The starting design is an 80-residue minibinder set against the hydrogenase maturation nickel metallochaperone HypA from the DPANN group. All structures and binding effects described here are model predictions, and experiments might show something different.

Target sequence: MHEIAVANRIIEEAKRQKEDVRALKVEVGELAEISAKEVEEALKQMVDWEVEVGFVESKIKCSCGFEGRARIVDRGHGYCVFNCPDCGASGKSMSVLEGGEIKIVGVG

Starting binder sequence: DIVTMDPEKALDLNVMIGAEGAGYYDAFLSKDEDGNYILEANLVDVLSGEILAPNLILELVKIPGKENTWRIELIAQLPQ

Predicted complex (target, then binder):
Amino acid sequence: MHEIAVANRIIEEAKRQKEDVRALKVEVGELAEISAKEVEEALKQMVDWEVEVGFVESKIKCSCGFEGRARIVDRGHGYCVFNCPDCGASGKSMSVLEGGEIKIVGVG
Amino acid sequence: DIVTMDPEKALDLNVMIGAEGAGYYDAFLSKDEDGNYILEANLVDVLSGEILAPNLILELVKIPGKENTWRIELIAQLPQ
Repeated sequence: MHEIAVANRIIEEAKRQKEDVRALKVEVGELAEISAKEVEEALKQMVDWEVEVGFVESKIKCSCGFEGRARIVDRGHGYCVFNCPDCGASGKSMSVLEGGEIKIVGVG
Repeated sequence: DIVTMDPEKALDLNVMIGAEGAGYYDAFLSKDEDGNYILEANLVDVLSGEILAPNLILELVKIPGKENTWRIELIAQLPQ
């Protein structure tokens, strides 16, 4: 399960940052391979800490001139497929400015 | 690495695909002239964002007996 592997990495990193973890804040980007909901559910099943998971809206820049939120074409366990909502094109002419990452933003 | 997806829905589109503790980011899926599904990607650490292996060429190889289930196999790593 991709979400369990990601959650385990998050838990291990939190424990590396603090010896006695009681609280965890995570941000999950819209385009990440695992959704914020999946990360939150996995974390809450694996630890008894105070877990808060936030969602970060995507922002892409396309060579067609579009800058804004990506269109999600398909999503499932361990993947996200997206394109430019304006031109429908993709490939290497697009860059992800925001919402492509999973980040620990607080450990307490 | 295994993914369950319909690659026909992702043709010529951007994708992000998870790999244990890492992910295939900056990734683009296409189909070659023989009908093989080809993924161009960087392998990136999921938490740090560090590029672990850049400019990979991978293939999605169908796992027999499982619907829309693919093994991700490394073909090459292009020079930078």

The binder's second strand runs along a strand of the target, with backbone hydrogen bonds from binder Asn14, Met16 and Gly18 to target Phe82, Cys80 and Gly78, respectively. Side chains build on this pairing. Binder Val3 and Met5 rest on target Tyr79, while binder Ala10, Leu13 and Val15 gather around target Val81. At a target helix, binder Asp45 forms a salt bridge with Arg9, and binder Leu47 lies against Arg9, Ile10 and Glu13 as well as nearby Ile102. Each step below makes one substitution in the binder and is compared with the working design, the best sequence up to that point.

Step 1 is Tyr25His, in a binder loop where the tyrosine hydrogen bonds to target Glu33. The substitution is expected to enhance affinity, and it enters the working design. Histidine keeps the bond to Glu33. Elsewhere, binder Val46 gains contact with target Val6, and a salt bridge between binder Glu40 and target Lys92 is lost. The smaller ring may reach the carboxylate with less crowding, although the contacts give no clear explanation.

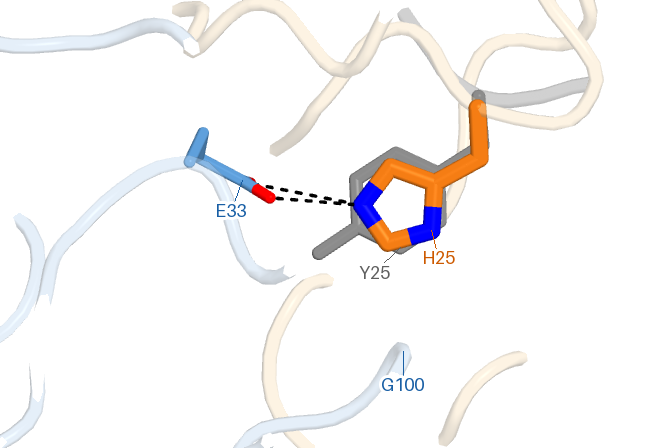
Tyr25His beside target Glu33 and Gly100, with the old side chain in gray, the new one in orange and target residues in blue. The close-ups each come from a single predicted structure, whose polar contacts are dashed; some don't hold up in repeat predictions, and the text doesn't count them.

Step 2, Phe28Leu, replaces an aromatic ring on the binder's fourth strand that lies against target Lys92. Predicted affinity is essentially unchanged, so Phe28 stays. The leucine rests on neighboring target Gly91 instead, suggesting that either hydrophobic side chain can cover this loop.

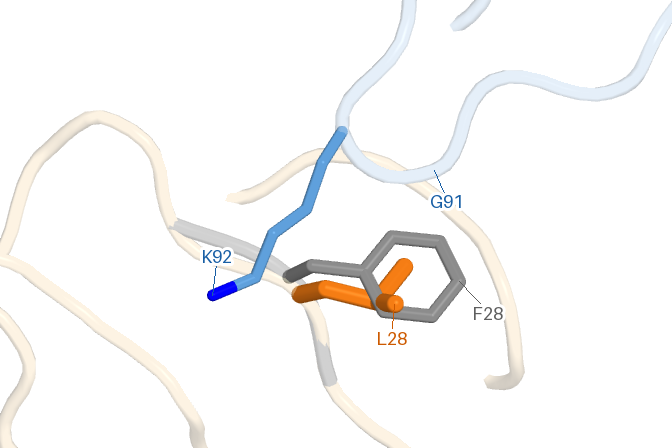
Phe28Leu with target Gly91 and Lys92.

In step 3, Leu13Lys puts a charge on the pairing strand, where the leucine contacts target Val73, Val81 and Asn83. No real change in affinity is expected, and leucine is retained. Lysine loses Asn83 but still meets both valines, probably using the hydrocarbon part of its side chain while its amine stays in solvent.

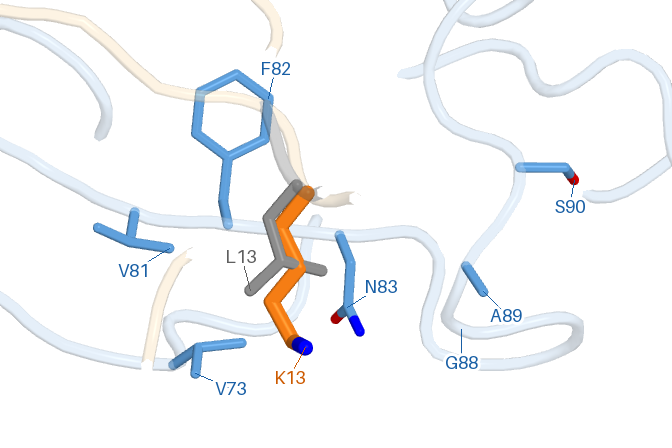
Leu13Lys with target Val73, Val81, Asn83 and surrounding residues.

Step 4, Val3Ile, enlarges a residue of the first strand that sits on target Tyr79. The variant is predicted to bind about as well as the working design and is set aside. Isoleucine sits on the same ring, and its extra carbon finds no new partner. The salt bridge from binder Glu40 to target Lys92 returns without evident benefit.

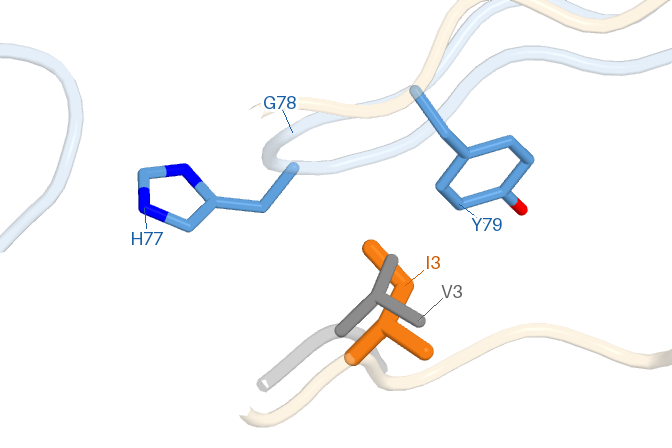
Val3Ile near target His77, Gly78 and Tyr79.

Step 5 makes the same exchange on the pairing strand, Val15Ile, where the valine touches target Val81. This is expected to leave affinity where it was, and Val15 remains. Isoleucine reaches target Tyr79 as well as Val81, while binder Val46 loses touch with target Ile102. Any gain from the added contact seems to be small or offset.

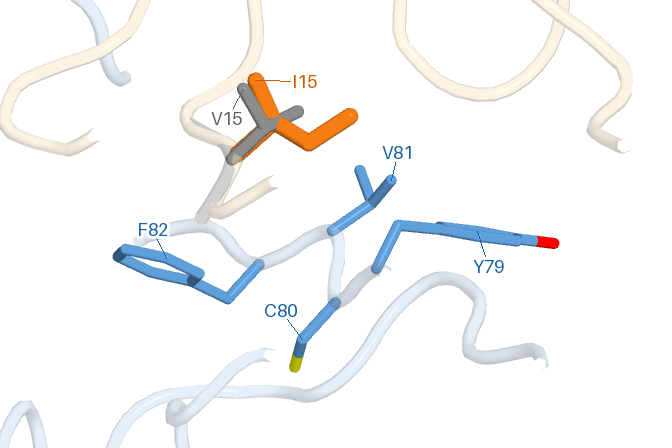
Val15Ile against the target segment from Tyr79 to Phe82.

Glu20Asp, in step 6, shortens an acidic loop residue that has no consistent contact with the target. The prediction shows no appreciable effect on affinity, and the substitution is not kept. Aspartate only grazes target His2, as might be expected of a position that mainly faces solvent.

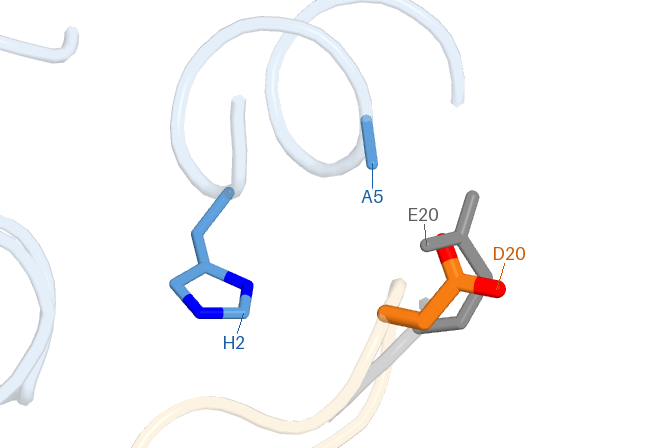
Glu20Asp near target His2 and Ala5.

Step 7 tests Leu13Met, exchanging the branched side chain that meets target Val73, Val81 and Asn83 for a flexible, unbranched one. Expected affinity holds level, leaving the working design as it is. Like lysine, methionine covers the valines and gives up Asn83, so this patch appears to accept more than one shape.

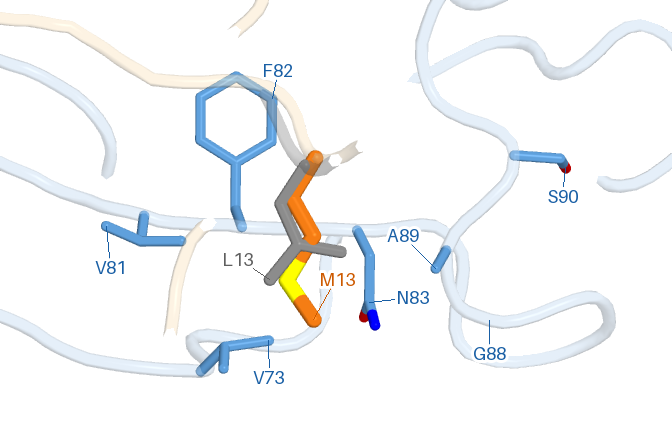
Leu13Met with target Val73, Val81, Asn83 and their neighbors.

In step 8, Ile17Glu alters a residue of the pairing strand that only brushes target Glu33, Gly78 and Tyr79. The substitution is expected to reduce affinity and is discarded. Glutamate does settle against Tyr79, but binder Val46 loses target Ile102. That loss also occurs in neutral steps, so a likelier cause is the negative charge placed near target Glu33. Glutamate is also less suited than isoleucine to a strand, which may loosen the pairing.

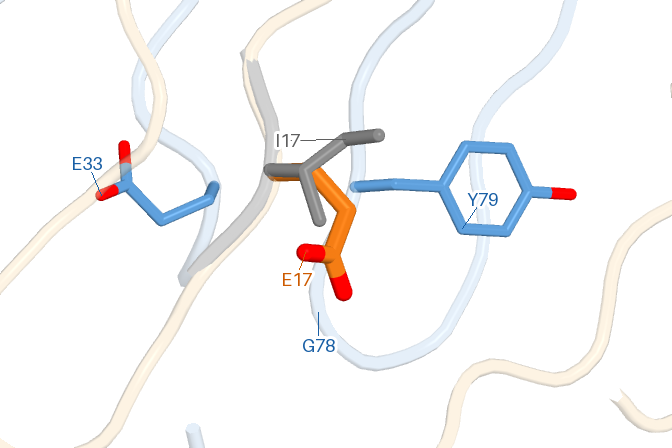
Ile17Glu among target Glu33, Gly78 and Tyr79.

Step 9, Ala19Ser, adds a hydroxyl near the end of the same strand, where alanine lightly touches target His2. Affinity is predicted to be much the same, and alanine stays. Serine makes the same glancing contact, with no hydrogen bond to the target to reward its polarity.

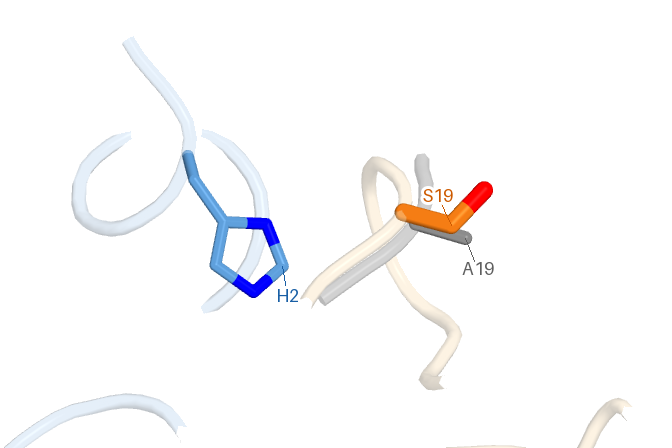
Ala19Ser beside target His2.

Step 10 is Glu20Gln, which removes the charge from the loop glutamate that lacks a steady target partner. The modelled effect on affinity is negligible, so Glu20 is retained. Glutamine merely skims target His2 and Ala5, and the negative charge appears dispensable here.

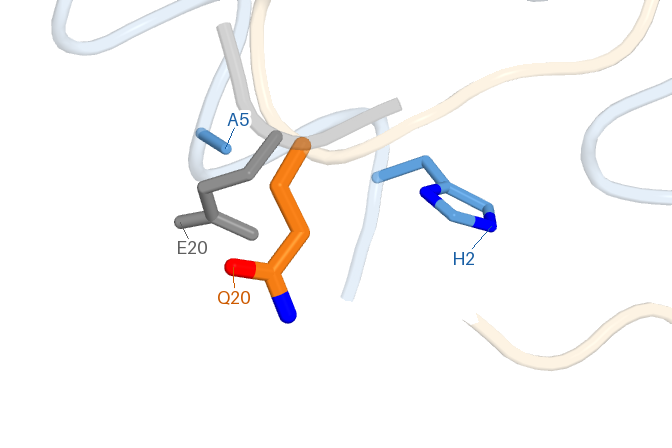
Glu20Gln near target His2 and Ala5.

Step 11, Asn14Gln, lengthens an amide side chain on the pairing strand. Besides its backbone bond to target Phe82, the asparagine lies against Phe82 and Met94 and hydrogen bonds to the backbone of target Gly91. An enhancement of affinity is expected, and Gln14 joins His25 in the working design. Glutamine preserves these interactions and adds a hydrogen bond to the backbone of target Met94. Binder Met16 also gains target Phe82, and the binder's Glu40 again pairs with target Lys92. The extra methylene probably lets the amide reach further along the target loop's backbone while the side chain stays against hydrophobic neighbors.

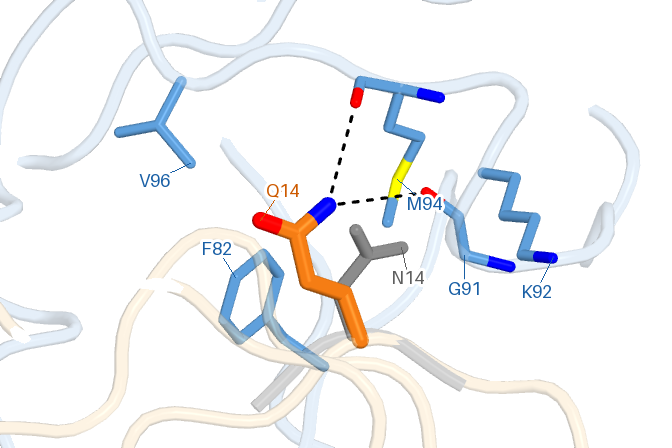
Asn14Gln with target Phe82, Gly91, Lys92, Met94 and Val96.

In step 12, Gly23Tyr places a large aromatic side chain on the third strand, where glycine makes only slight contact with target Glu33. This is expected to reduce affinity sharply, and it is rejected. The ring presses on Glu33 without hydrogen bonding to it. Across the interface, binder Gln14 loses its bonds to the backbone of target Gly91 and Met94, and binder Met16 leaves target Val96. New contacts appear from binder Phe28 to target Ser90 and from binder Val46 to target Arg9. The pattern suggests that tyrosine is too bulky and shifts the binder on its site.

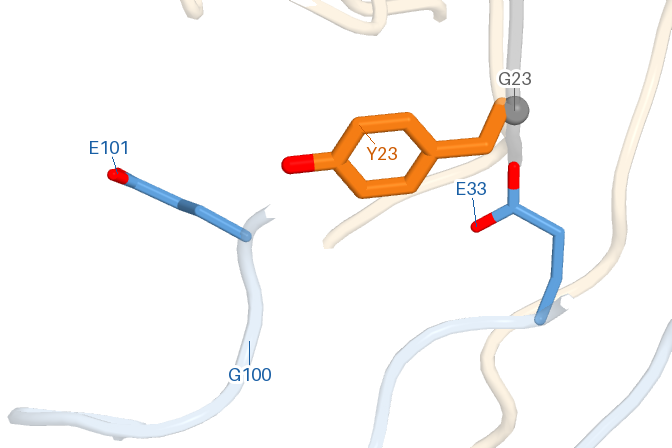
Gly23Tyr near target Glu33, Gly100 and Glu101.

Step 13 repeats Glu20Gln in the design that now carries Gln14, where the glutamate grazes target His2 and Ala5. Once more, no meaningful shift in affinity is predicted, and Glu20 remains. Glutamine makes the same faint contacts, consistent with a peripheral position that accepts either polar residue.

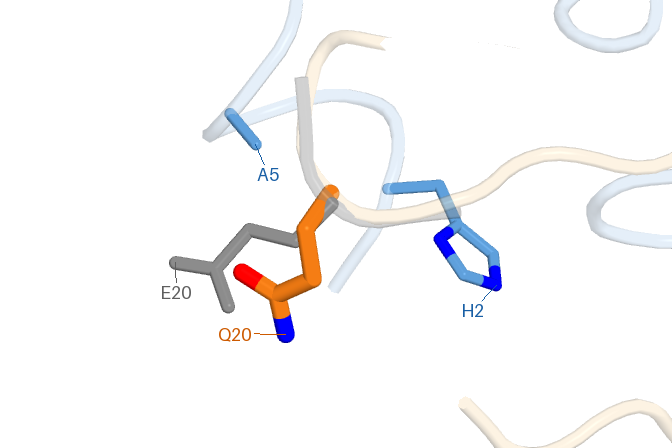
Glu20Gln in the Gln14 background, near target His2 and Ala5.

Leu13Gln, in step 14, introduces an amide where leucine now rests on target Val73 and Val81. It is expected neither to enhance nor to reduce affinity appreciably, and it is not adopted. Glutamine keeps Val81, loses Val73 and hydrogen bonds to target Asn83. The polar bond may roughly repay the lost hydrophobic contact.

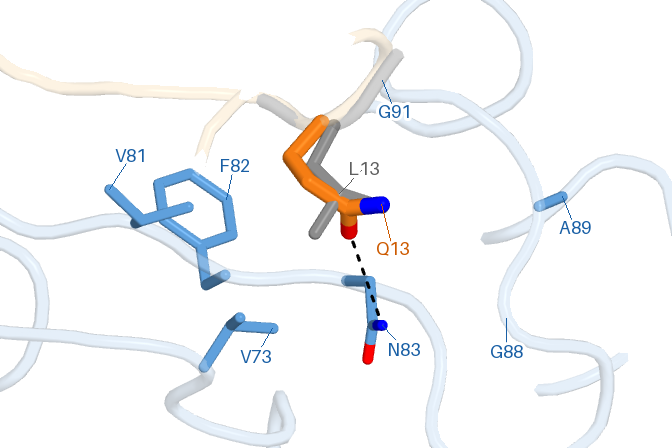
Leu13Gln with target Val73, Val81, Asn83 and nearby residues.

Step 15 is Val15Leu, at the residue that sits on target Val81. Computed affinity is about equal to that of the working design, which keeps its valine. Leucine contacts the same partner. Nearby, binder Gln14 trades its bond to the backbone of target Gly91 for one to Ser93 and leans on Lys92, while binder Lys9 and Met16 lose target Asp74 and Phe82, respectively. Valine, isoleucine and leucine all seem adequate for covering Val81.

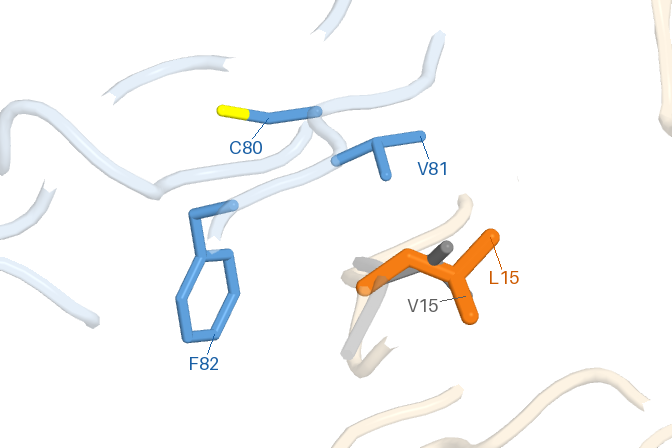
Val15Leu against target Cys80, Val81 and Phe82.

Step 16, Gly23Thr, puts a small, branched, polar side chain in place of the glycine that brushes target Glu33. The substitution is expected to enhance affinity and is carried forward with Gln14 and His25. Threonine both lies against Glu33 and hydrogen bonds to it, while binder His25 gives up its own bond to that residue. Binder Met16 loses target Gly100, and binder Gln14 moves from target Gly91 to Lys92 and the Ser93 backbone. The same Gln14 shift brought no gain in step 15, so the benefit probably comes from threonine itself. It offers the carboxylate a hydroxyl without the bulk of tyrosine, and it favors strand geometry more than glycine does.

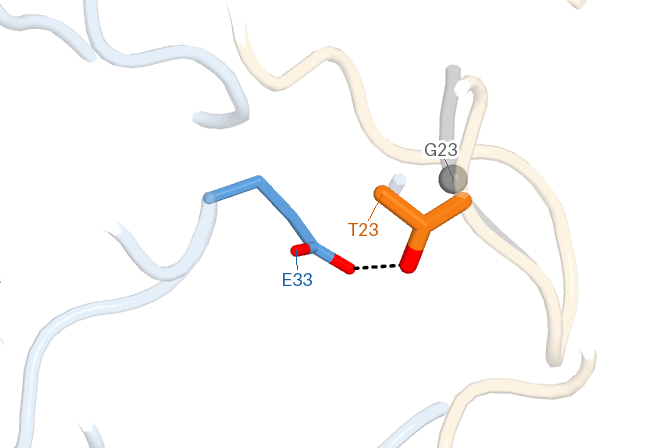
Gly23Thr beside target Glu33.

In step 17, Glu20Ile makes the loop residue hydrophobic at a position where glutamate just reaches target Ala5. A large reduction in affinity is expected, and the substitution is dropped. Isoleucine finds no stable partner on the target. Further off, binder Asp12 loses a backbone hydrogen bond with target Gly91, and binder Gln14 loses target Lys92 and Ser93. Local contacts do not explain so large an effect. Since aspartate and glutamine are tolerated, an exposed, β-branched hydrophobe may distort the loop and disturb how the adjoining strand sits.

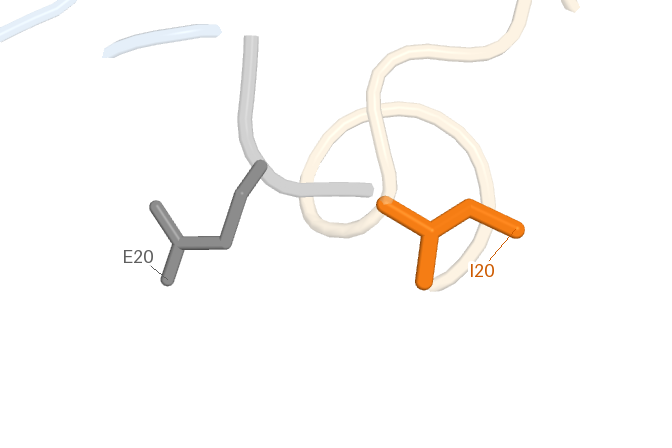
Glu20Ile, with the old binder laid onto the new pose and no target residue close enough to be drawn.

Step 18, Thr23Lys, substitutes a long, positively charged side chain for the threonine that contacts and hydrogen bonds to target Glu33. Predicted affinity falls steeply, so Thr23 stays. Despite its complementary charge, lysine forms no salt bridge with Glu33. It lies along that residue and bonds to the backbone of target Gly100 instead. Binder Gln14 loses target Lys92 and its bonds to the Ser93 and Met94 backbone, and rests on Gly91. Binder Phe28 meets target Ser90, as it did with tyrosine at position 23, suggesting that both large residues displace the binder in a similar way.

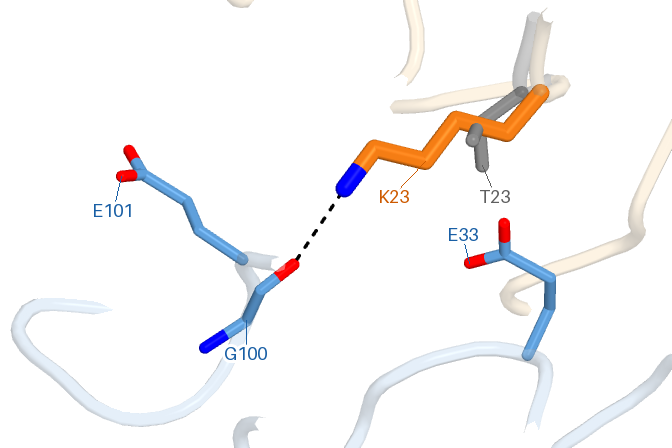
Thr23Lys near target Glu33, Gly100 and Glu101.

Step 19 is Gln14Ile. The glutamine lies against target Phe82, Lys92 and Met94 and hydrogen bonds to the backbone of Ser93 and Met94. Replacing it is expected to reduce affinity greatly, and Gln14 is kept. Isoleucine maintains the backbone pairing with target Phe82 and touches Phe82 and Gly91, but its side chain cannot form hydrogen bonds and no longer contacts Lys92 or Met94. Binder Met16 and Phe28 also lose target Val96 and Gly91, respectively. Asparagine and glutamine both bond to this loop's backbone, so the missing amide is the likely cause.

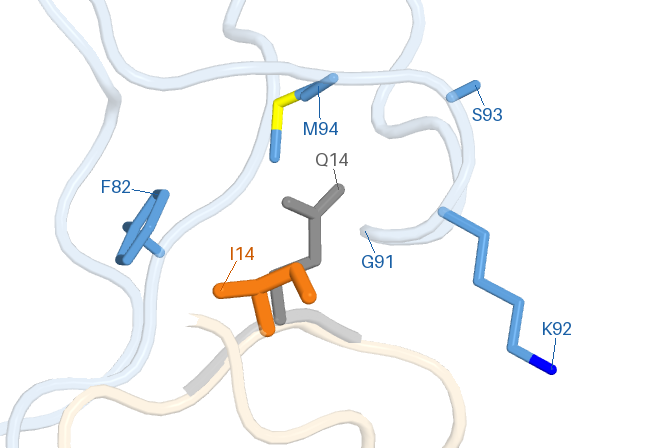
Gln14Ile with target Phe82 and the segment from Gly91 to Met94.

The best design overall carries Asn14Gln, Gly23Thr and Tyr25His. It is expected to bind far more strongly than the starting design, and its interface is predicted with confidence.

Final binder sequence: DIVTMDPEKALDLQVMIGAEGATYHDAFLSKDEDGNYILEANLVDVLSGEILAPNLILELVKIPGKENTWRIELIAQLPQ

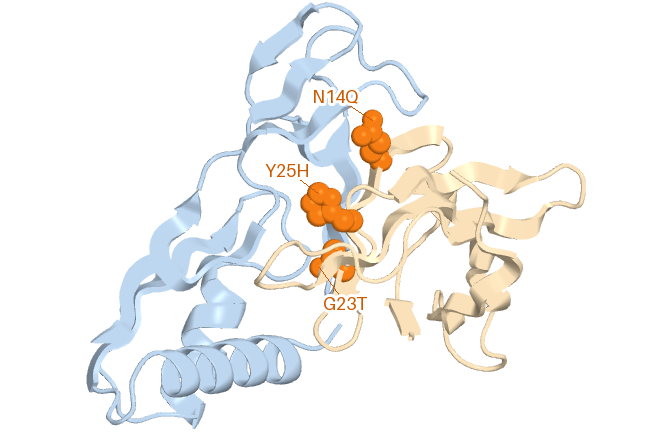
The final complex, with the target in pale blue, the binder in pale orange and the side chains that differ from the start as orange spheres.

Taken together, the predictions favor a binder strand that pairs with target Gly78, Cys80 and Phe82 and carries an amide at position 14, preferably glutamine, to reach the backbone around target Ser93 and Met94. Facing target Glu33, they favor a small hydrogen bond donor, threonine, at binder position 23. Histidine is preferred to tyrosine at position 25, though it no longer bonds to Glu33 once threonine is present. Binder Met16 against target Leu31, Phe82 and Val96, and binder Asp45 and Leu47 at the helix bearing target Arg9, also support the modelled interface, but their requirements are untested.

There is more latitude over target Tyr79, Val81 and the Gly91 loop, where binder positions 3, 15 and 28 accept similar hydrophobes and position 13 also takes lysine or glutamine. The predictions weigh against large side chains at binder position 23, even one of complementary charge, and against an acidic residue at position 17 near target Glu33. They also disfavor isoleucine in place of the amide at position 14 or of the polar loop residue at position 20.